# Mutating a minibinder against 3-oxoacyl-ACP reductase

The target was 3-oxoacyl-ACP reductase from Actinomycetes.

Target sequence: MTRIALVSGGGTGIGRAVAHALADAGHRVVLLGRRAQVLEEAARAINRAVGPDAVVWHAADLREPEEAERAVATVAAAAGPEDTITTVVNNAGGTTRIRGSALADVAAAWLDEWRRNVLSCVLLTTAALPHLTRSPGARIITVSSVAALRGGGPYGAAKSALHAWTYTLAKELGGLGTANVVAPGYVEGTEFFGDRMTGERRRTLLDATLVGRAARPEGVAGAVRWLASAEAGDVTGQIIQINGGAVLGRG

Starting binder sequence: SALEQAYVMKDAPMNFGERVQYIGGLNTQLAEAKKKAKANDGKDKAEYDAEAKMLEKILAILTS

The two are predicted to dock like this:
């Protein structure tokens, strides 16, 4: 039986590193996201390192219910009789580009942030649930942010909503699988900051860490790979912070 | 025929990625046919409904 993992936002950054780590672990990975060319390039790059057909892709806007439904249906239909969707990594997201101080602008920005970061996760996971629950060993892993823990405007609020949602998922899965969050801090080598990362901003972010360095996408991916493994079957309903000590946990 | 081609493609030596792309394309065509049927009436709606029904049959063969 081949385990199929769906990775949203899988073309770049953390999502791409997660896809690589899961492929190395023997999953067949499907990258999901809006930008077909980015997904295709990522799949080709990973397959050169891991082996042919380890990572494939399907372009979809996961903010749209019909597209999320079609993406899951497509993957399930393409799967062989011995292949099962067992893993969903919710990594798609980002900050809204909508700006302005009029209440209409504020409302639009908050709704866009929610669609990008919350709705996309809920729709993909809900569409996948019938497949995830057909056999034991389901894994739902959602990438939030340190902003969920210490504030970050509508982005932080949306990412915090994913934490509460994960508690619900963990209860609903019960013995069928686990649902967890990975909450990264500052991670280098991602599109999140684009070209807006200044030397001063980078130094401020690093000074907030106890370990004195930014995380790399591969470090976050390592935690996701572990959470997806059989060995992590007793870990459910948890928020795993990966921020170098920028935010301390209380246990 | 389109149905005969679907039976050929069901057994074709496609890898997983090729099947995802092929089936994904058919699902997109089906979604578009349904949207066009909803936006039209008369003969145009009937043609889009027939296209959607054919695509549904093709997908059923590929996934059986």
């Amino acid at each position: 039986m081949t385990r199929i993992a769906l990775v949203s936002g899988g073309g770049t950054g953390i999502g791409r590193a997660v896809a690589h780590a899961l492929a190395d672990a023997g999953h067949r990975v499907v990258l999901l996201g809006r930008r077909a060319q980015v997904l295709e390039e990522a799949a080709r790059a990973i397959n050169r390192a891991v082996g042919p057909d380890a990572v494939v892709w399907h372009a979809a806007d996961l903010r749209e219910p019909e597209e999320a439904e079609r993406a899951v249906a497509t993957v399930a239909a393409a799967a062989g009789p011995e292949d099962t969707i067992t893993t969903v990594v919710n990594n798609a997201g980002g900050t809204t580009r909508i700006r302005g101080s009029a209440l209409a602008d504020v409302a639009a920005a908050w709704l866009d942030e929610w669609r990008r970061n919350v709705l996309s996760c809920v729709l993909l996971t809900t569409a996948a649930l019938p497949h995830l629950t057909r056999s034991p060993g389901a894994r739902i892993i959602t990438v939030s942010s340190v902003a969920a823990l210490r504030g970050g405007g509508p982005y932080g609020a949306a990412k915090s909503a994913l934490h509460a949602w994960t508690y619900t998922l963990a209860k609903e899965l019960g013995g069928l699988g686990t649902a967890n969050v990975v909450a990264p801090g500052y991670v280098e080598g991602t599109e999140f900051f684009g070209d807006r990362m200044t030397g001063e901003r980078r130094r401020t972010l690093l000074d907030a860490t106890l370990v004195g360095r930014a995380a790399r996408p591969e470090g976050v991916a390592g935690a996701v790979r572990w959470l997806a493994s059989a060995e992590a079957g007793d870990v459910t309903g948890q928020i795993i912070q990966i921020n170098g000590g920028a935010v301390l946990g209380r246990g | 025929s389109a149905l005969e081609q679907a039976y050929v493609m069901k057994d074709a030596p496609m890898n997983f990625g090729e099947r995802v792309q092929y089936i994904g394309g058919l699902n997109t065509q089906l979604a578009e046919a349904k949207k066009k049927a909803k936006a039209n009436d008369g003969k145009d709606k009937a043609e889009y409904d027939a296209e959607a029904k054919m695509l549904e049959k093709i997908l059923a063969i590929l996934t059986s």

Every structure and every verdict on binding here came from computation, not measurement.

## Variant 1: E18Q and I23M

In the binder's second helix, Glu18 had no lasting contact with the target, while Ile23 rested against target residues Thr74, Ala77 and Ala78. According to the prediction, the E18Q and I23M variant bound the target better than the starting design.

Gln18 stayed free, and Met23 covered the same three residues. Elsewhere, binder Phe16 reached target Val75, Val20 shifted from target Ala78 to Val56, and Asn27 gained a hydrogen bond to target His58. Binder Asn15 left target Asp53, and Arg19 lost a hydrogen bond to the target's backbone. Flexible methionine may have let the helix settle differently, but neither mutation was tested alone. Both were carried forward.

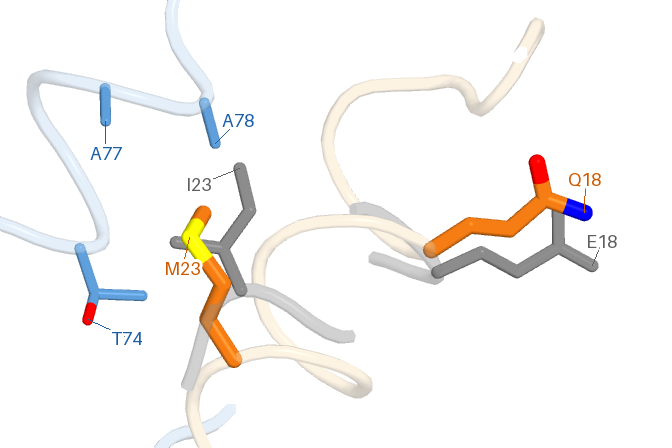
I23M and E18Q are shown with target Thr74, Ala77 and Ala78, with old side chains in gray, new ones in orange and target residues in blue. Here and below, any dashes link polar atoms that lie close in one sampled model; the description keeps to bonds found in a majority of the models.

## Variant 2: F16M and N27D

Binder Phe16 sat in a largely nonpolar pocket formed by target Ile4, Arg28, Val30, Val56, Val75, Ala78 and Ala79. Binder Asn27 hydrogen-bonded to target His58 and Thr74 and touched Arg70. Applied together, F16M and N27D yielded a binder predicted to be about equivalent to the best design so far.

Met16 lost the three valines but held the rest of the pocket, and Asp27 kept both hydrogen bonds while leaving Arg70. Each replacement may have preserved enough of the original chemistry, or their effects may have offset each other. Neither was kept.

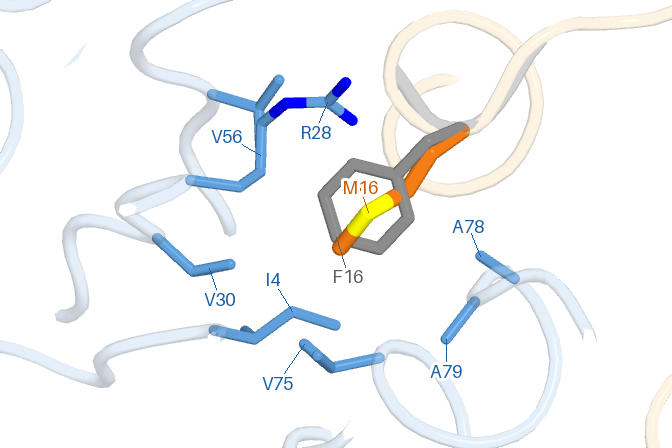
F16M is shown with target Ile4, Arg28, Val30, Val56, Val75, Ala78 and Ala79.

## Variant 3: A31S

Ala31, farther along the binder's second helix, only grazed target Glu67. With A31S, predicted binding went up.

Ser31 formed hydrogen bonds to both Glu67 and Arg70 on the target's helix. A hydroxyl can donate and accept hydrogen bonds while adding little bulk, which probably suited this charged patch better than a methyl group did. A31S joined E18Q and I23M in the best design so far.

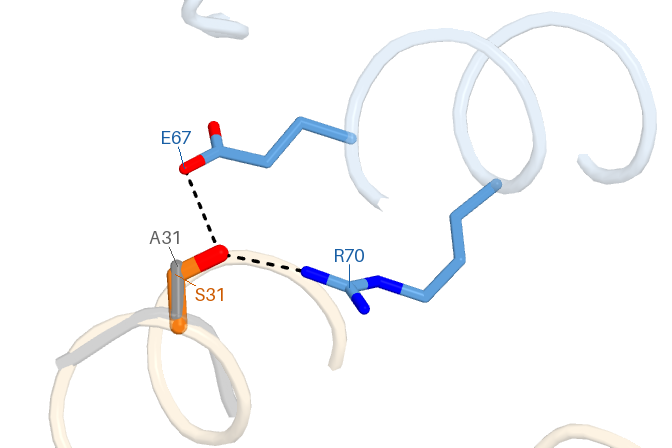
A31S is shown with target Glu67 and Arg70.

## Variant 4: N15P and K34R

Asn15, in a binder loop, brushed target Asp53, and binder Lys34 lay near the like charge of target Arg70. Against the best design so far, the computed outcome of N15P with K34R was negative for binding.

Pro15 made no stable contact. Arg34 formed a salt bridge with target Glu66 but remained close to Arg70, while binder Ser31 lost its bond to target Glu67 and Met23 left target Ala78. Proline may have constrained the loop, or arginine may have disturbed the charged patch. Both were dropped.

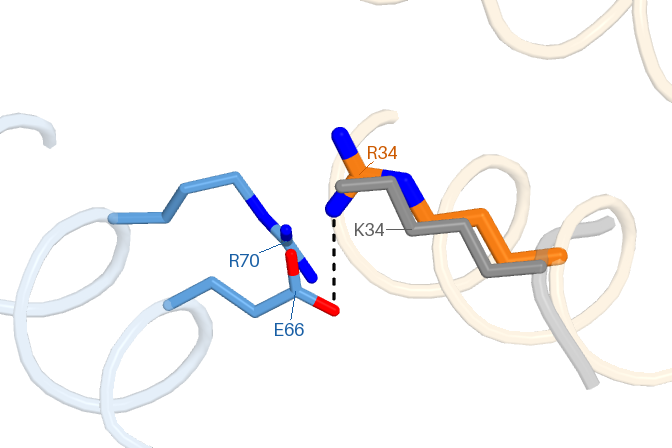
K34R is shown with target Glu66 and Arg70.

## Variant 5: F16L

The ring of binder Phe16 touched seven pocket residues, bridging the target's strands and helix. In the F16L variant, modelled recognition of the target was far poorer than in the best design so far.

Leu16 reached only target Arg28 and Ala78, and binder Val20 and Met23 each lost a contact too. Leucine is hydrophobic but shorter than phenylalanine or methionine, so reach into the pocket probably mattered. Phe16 stayed.

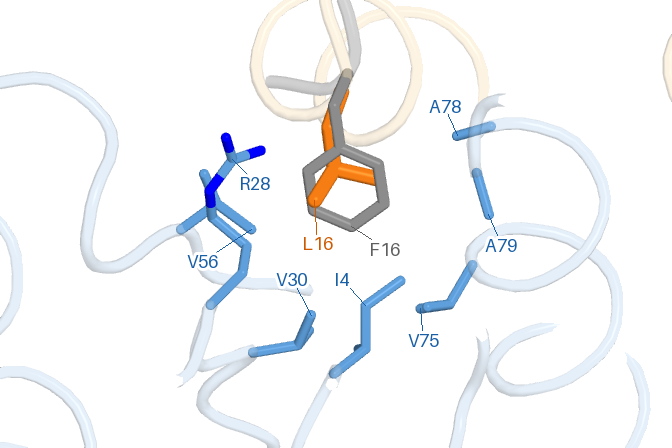
F16L is shown with target Ile4, Arg28, Val30, Val56, Val75, Ala78 and Ala79.

## Variant 6: Q21F and M23P

Binder Gln21 lay against target Trp57, and Met23 against target Thr74 and Ala78. According to the prediction, the Q21F and M23P variant bound far worse than the best design so far.

The binder could not be placed reliably, so no new contacts could be read. Proline lacks the backbone hydrogen that a helix needs and may have distorted this one, although Phe21 could also have contributed. The pair was discarded.

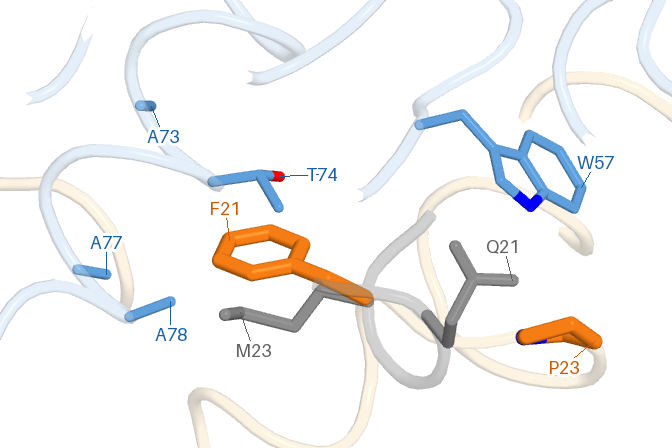
Q21F and M23P are laid onto the earlier design's pose, with target Trp57, Ala73, Thr74, Ala77 and Ala78.

## Variant 7: R19K and K57G

Binder Arg19 leaned on target Ala78, whereas Lys57, in the binder's third helix, had no regular partner on the target. R19K and K57G yielded a binder whose predicted binding roughly matched the best design so far.

Lys19 still touched Ala78, and Gly57 stayed out of contact. Lysine's long aliphatic stem presumably stood in for arginine's. Neither mutation was adopted.

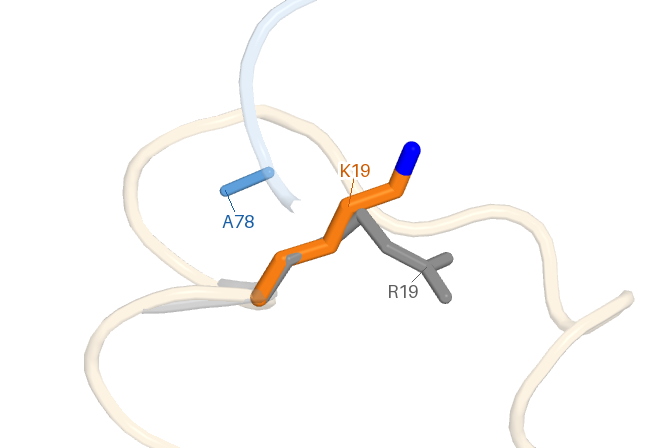
R19K is shown with target Ala78.

## Variant 8: N27W and L59Q

Binder Asn27 hydrogen-bonded to target His58 and Thr74 and touched Arg70, which Leu59 of the binder's third helix only skimmed. With N27W and L59Q, predicted binding went down sharply.

Trp27 lay against Arg70 with neither hydrogen bond, and Gln59 had no lasting contact. Binder Met23, Leu30 and Ser31 each lost an interaction, though Arg19 and Val20 gained ones with target Ala78. Tryptophan may have been too bulky for this polar site, but the variant could not separate that from an effect of L59Q. Both were set aside.

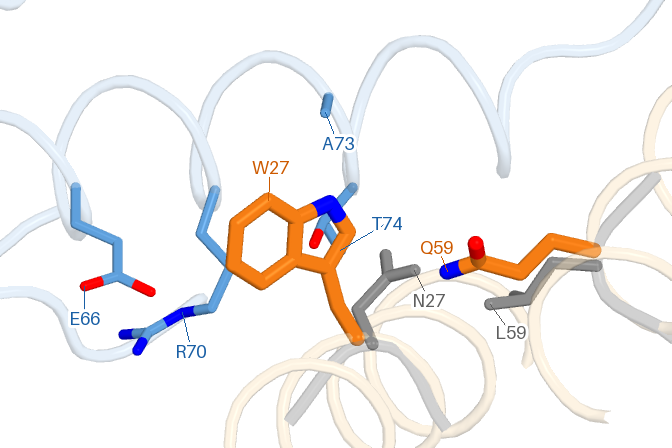
N27W and L59Q are shown with target Glu66, Arg70, Ala73 and Thr74, the old binder laid onto the new pose.

## Variant 9: I61A

Ile61, in the binder's third helix, made no persistent contact with the target. Compared with the best design so far, I61A was computed to be negative for binding.

Ala61 made none either, so the contacts did not explain the result. The larger side chain may have supported the binder's own fold. Ile61 was retained.

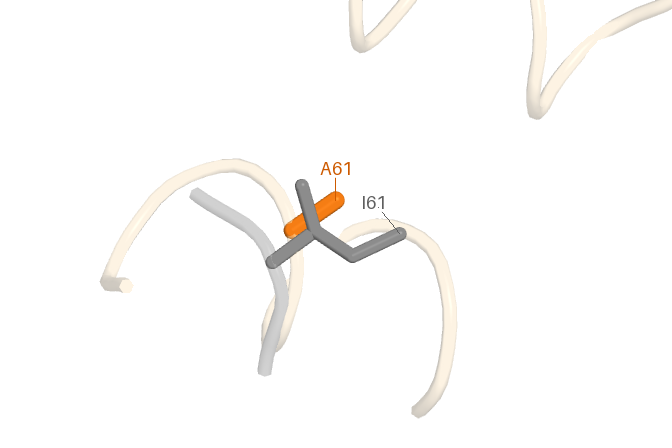
I61A is shown with no target residue close enough to be drawn.

## Variant 10: F16I and Q21H

Binder Phe16 filled the target's pocket, and Gln21 rested on target Trp57. In the F16I and Q21H variant, predicted recognition of the target was much poorer.

Ile16 touched only target Arg28 and Ala78, and His21 scarcely reached Trp57. Binder Met23 also lost target Ala78, and Ser31 its bond to target Glu67. The resemblance to F16L suggested an underfilled pocket, though histidine's share was unknown. Neither was kept.

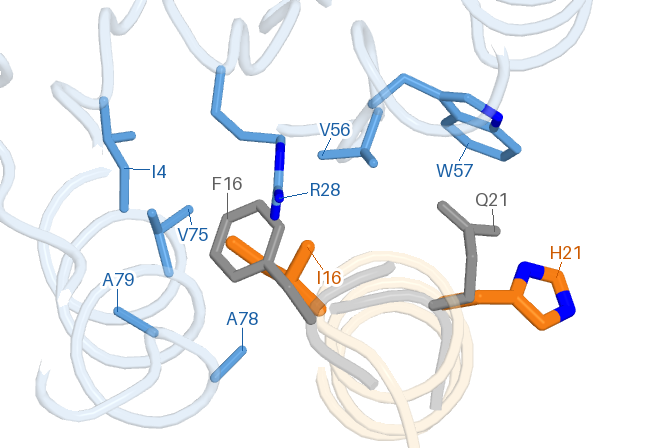
F16I and Q21H are shown with target Ile4, Arg28, Val56, Trp57, Val75, Ala78 and Ala79.

## Variant 11: G24F and T63A

Binder Gly24 lightly touched target His58 and Thr74, while Thr63 sat against target Ala73 and Ala77. The G24F and T63A variant was predicted to bind far worse than the best design so far.

Phe24 contacted target Val30, Trp57, His58, Ala71 and Thr74, and binder Asn15 and Val20 also gained contacts. However, binder Phe16 lost target Val30 and Val56, Met23 lost target Ala78, and Ala63 only grazed target Ala77. The new ring may have levered Phe16 partly out of its pocket, although T63A could have cost something too. Both were dropped.

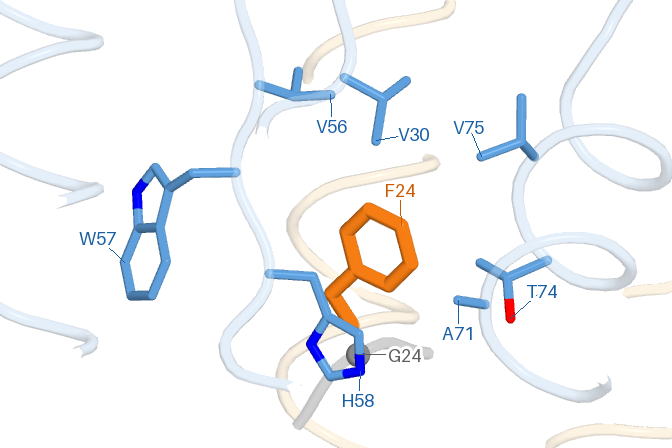
G24F is shown with target Val30, Val56, Trp57, His58, Ala71, Thr74 and Val75.

## Variant 12: L30D

Binder Leu30 lay alongside target Arg70. L30D, applied to the best design so far, yielded a looser binder in the prediction.

Asp30 formed a salt bridge with Arg70 but also sat near the negative charge of target Glu66, and binder Ser31 lost its hydrogen bond to target Glu67. Repulsion and the lost interactions plausibly outweighed the new bridge. Leu30 stayed.

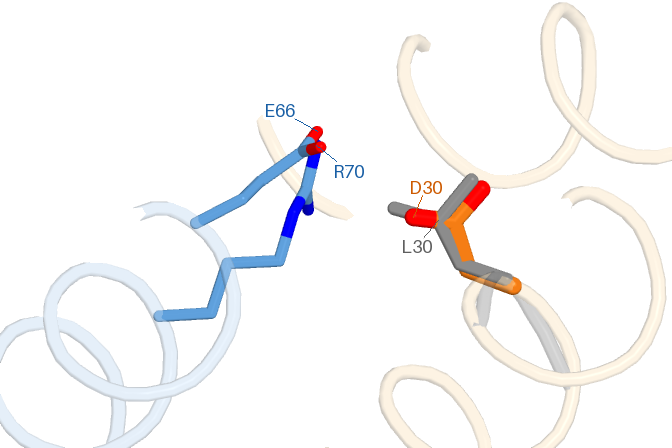
L30D is shown with target Glu66 and Arg70.

## Variant 13: R19K

Binder Arg19, which touched target Ala78, was now mutated alone. With R19K, predicted binding stayed about where it was.

Lys19 kept that contact, supporting the idea that either long, basic side chain could serve. The result also suggested that K57G had mattered little in variant 7. The best design so far kept Arg19.

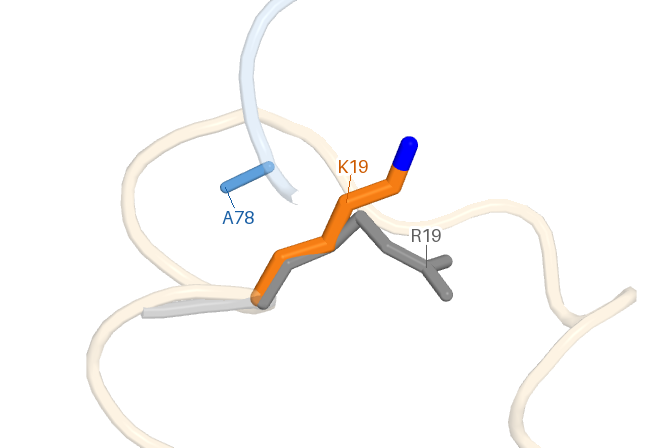
The single mutation R19K is shown with target Ala78.

## Variant 14: Q21P

Gln21, within the binder's second helix, touched Trp57 on a target strand. Against the best design so far, the computed outcome of Q21P was strongly negative for binding.

Pro21 still touched Trp57, and the only contact lost was between binder Met23 and target Ala78. That hardly explained so large a drop, and strain from proline in the helix was a likelier cause. The mutation was discarded.

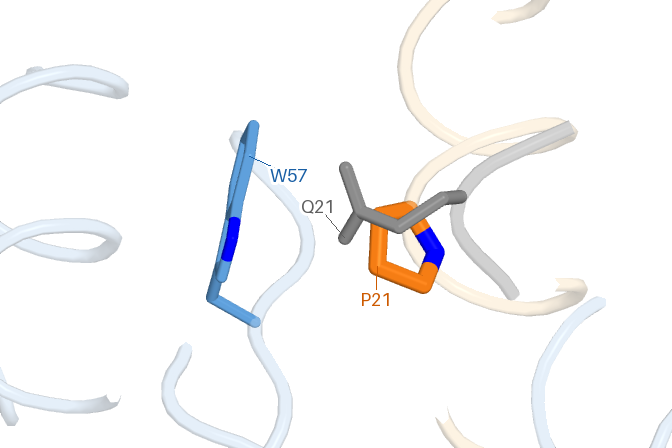
Q21P is shown with target Trp57.

## Variant 15: Q21N and L62D

Binder Gln21 rested on target Trp57, and Leu62, near the binder's end, brushed target Ala77. In the Q21N and L62D variant, modelled recognition of the target was far poorer.

Both new residues kept those contacts, but binder Met23 lost target Ala78, Thr63 lost target Ala77, and Ser31 lost its bond to target Arg70. Asparagine and aspartate both favor helices less than the residues they replaced, so either might have unsettled the binder. Neither was adopted.

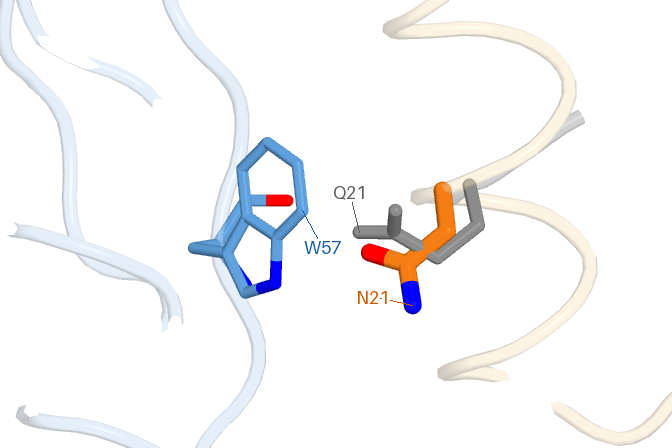
Q21N is shown with target Trp57.

## Variant 16: F16K

Binder Phe16 was surrounded mostly by nonpolar target side chains, including Ile4 and three valines. According to the prediction, the F16K variant bound far worse than the best design so far.

No trustworthy bound arrangement emerged. Burying a charge among nonpolar groups is costly, and target Arg28 could have added repulsion, so lysine probably removed the binder's anchor. Phe16 was retained.

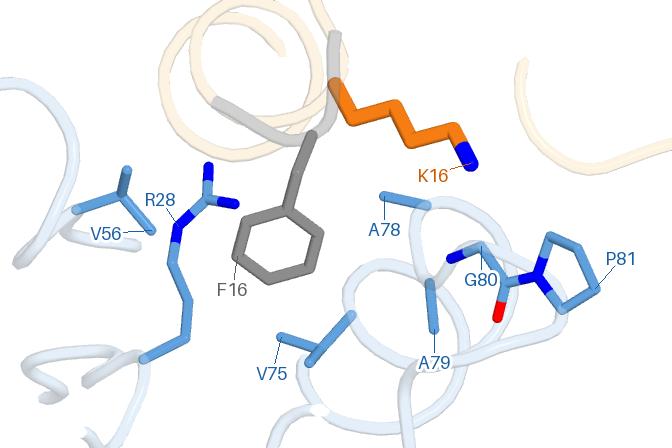
F16K is shown with target Arg28, Val56, Val75, Ala78, Ala79, Gly80 and Pro81.

## Variant 17: S31D and L62G

Binder Ser31 hydrogen-bonded to target Glu67 and Arg70, and Leu62 just reached target Ala77. S31D and L62G yielded a binder predicted to be looser than the best design so far.

Asp31 made a salt bridge with Arg70 but pressed against the like-charged Glu67. Gly62 still grazed Ala77, and binder Met23 lost target Ala78. As with L30D, an acid may have been a poor match for a patch carrying both charges, though glycine could also have frayed the third helix. Both were set aside.

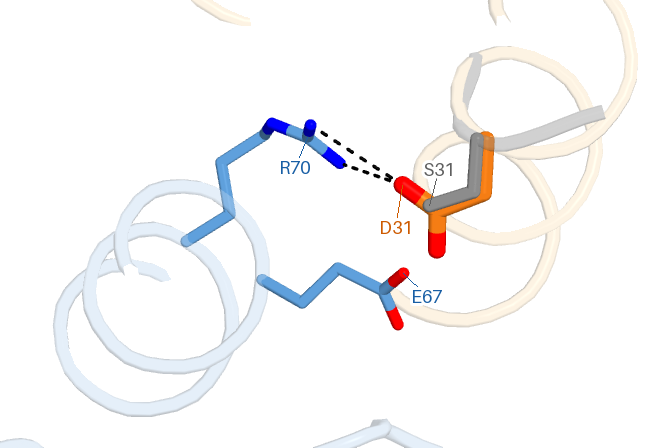
S31D is shown with target Glu67 and Arg70.

## Variant 18: L59Q

Binder Leu59 had only a glancing contact with target Arg70. With L59Q alone, predicted binding went down steeply.

Gln59 hydrogen-bonded to Arg70, and binder Val20 and Gln21 gained contacts, but Asn27 lost its hold on target His58 and Met23 left target Ala78. Changes this widespread suggested that leucine had helped position the binder's helices. L59Q was dropped, and its effect here meant that the loss in variant 8 could not be pinned on N27W.

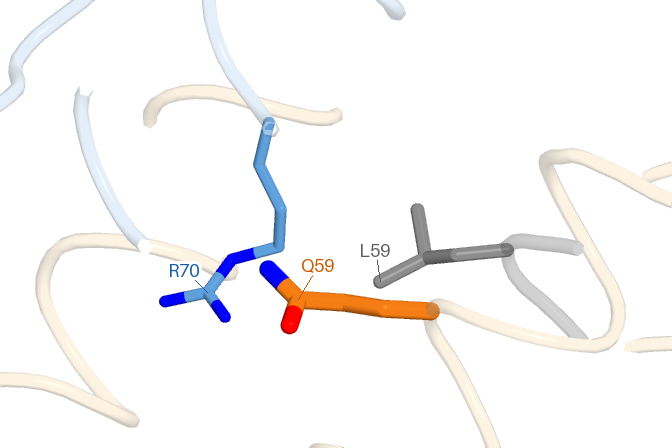
L59Q is shown with target Arg70.

## The final design: E18Q, I23M and A31S

The best design overall was variant 3, which was predicted to bind far better than the starting design and had a confidently modelled interface.

Final binder sequence: SALEQAYVMKDAPMNFGQRVQYMGGLNTQLSEAKKKAKANDGKDKAEYDAEAKMLEKILAILTS

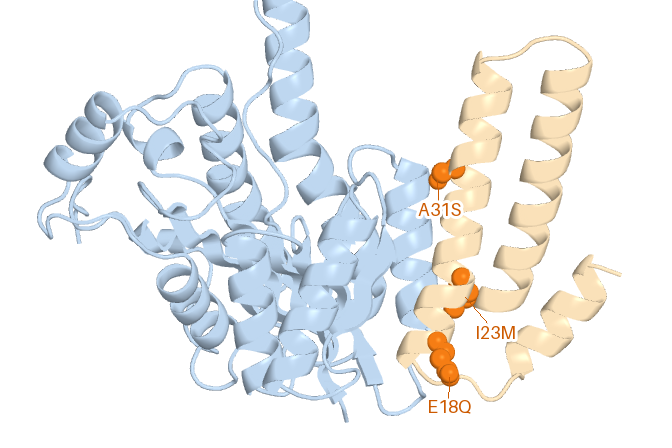
The whole final complex is shown with the target in pale blue, the binder in pale orange and the side chains that differ from the start as orange spheres.

## What the predictions favored

The binder's second helix carried most of the interface. The predictions favored phenylalanine at position 16, reaching into the nonpolar pocket between the target's strands and helix. Methionine was tolerated alongside N27D, whereas every variant with leucine, isoleucine or lysine there fared far worse. Nearby, they favored Val20 against target Val56 and His58, Gln21 against target Trp57, and Met23, which arrived with E18Q, against target Thr74 and Ala78. Position 19 accepted arginine or lysine, and position 24 probably needed to stay small.

Toward the target's charged patch, the predictions favored a compact hydrogen-bonding residue at binder position 27 for target His58 and Thr74, leucine at 30 against target Arg70, and a neutral hydroxyl at 31 linking target Glu67 and Arg70. They also favored keeping binder Leu59 and Ile61, likely as structural support.

The things to avoid were proline in the contact helix, a short or charged side chain in the pocket, and acids beside target Glu66 or Glu67. New contacts were no guarantee of progress: every variant that added a salt bridge also lost existing interactions and was predicted to bind worse.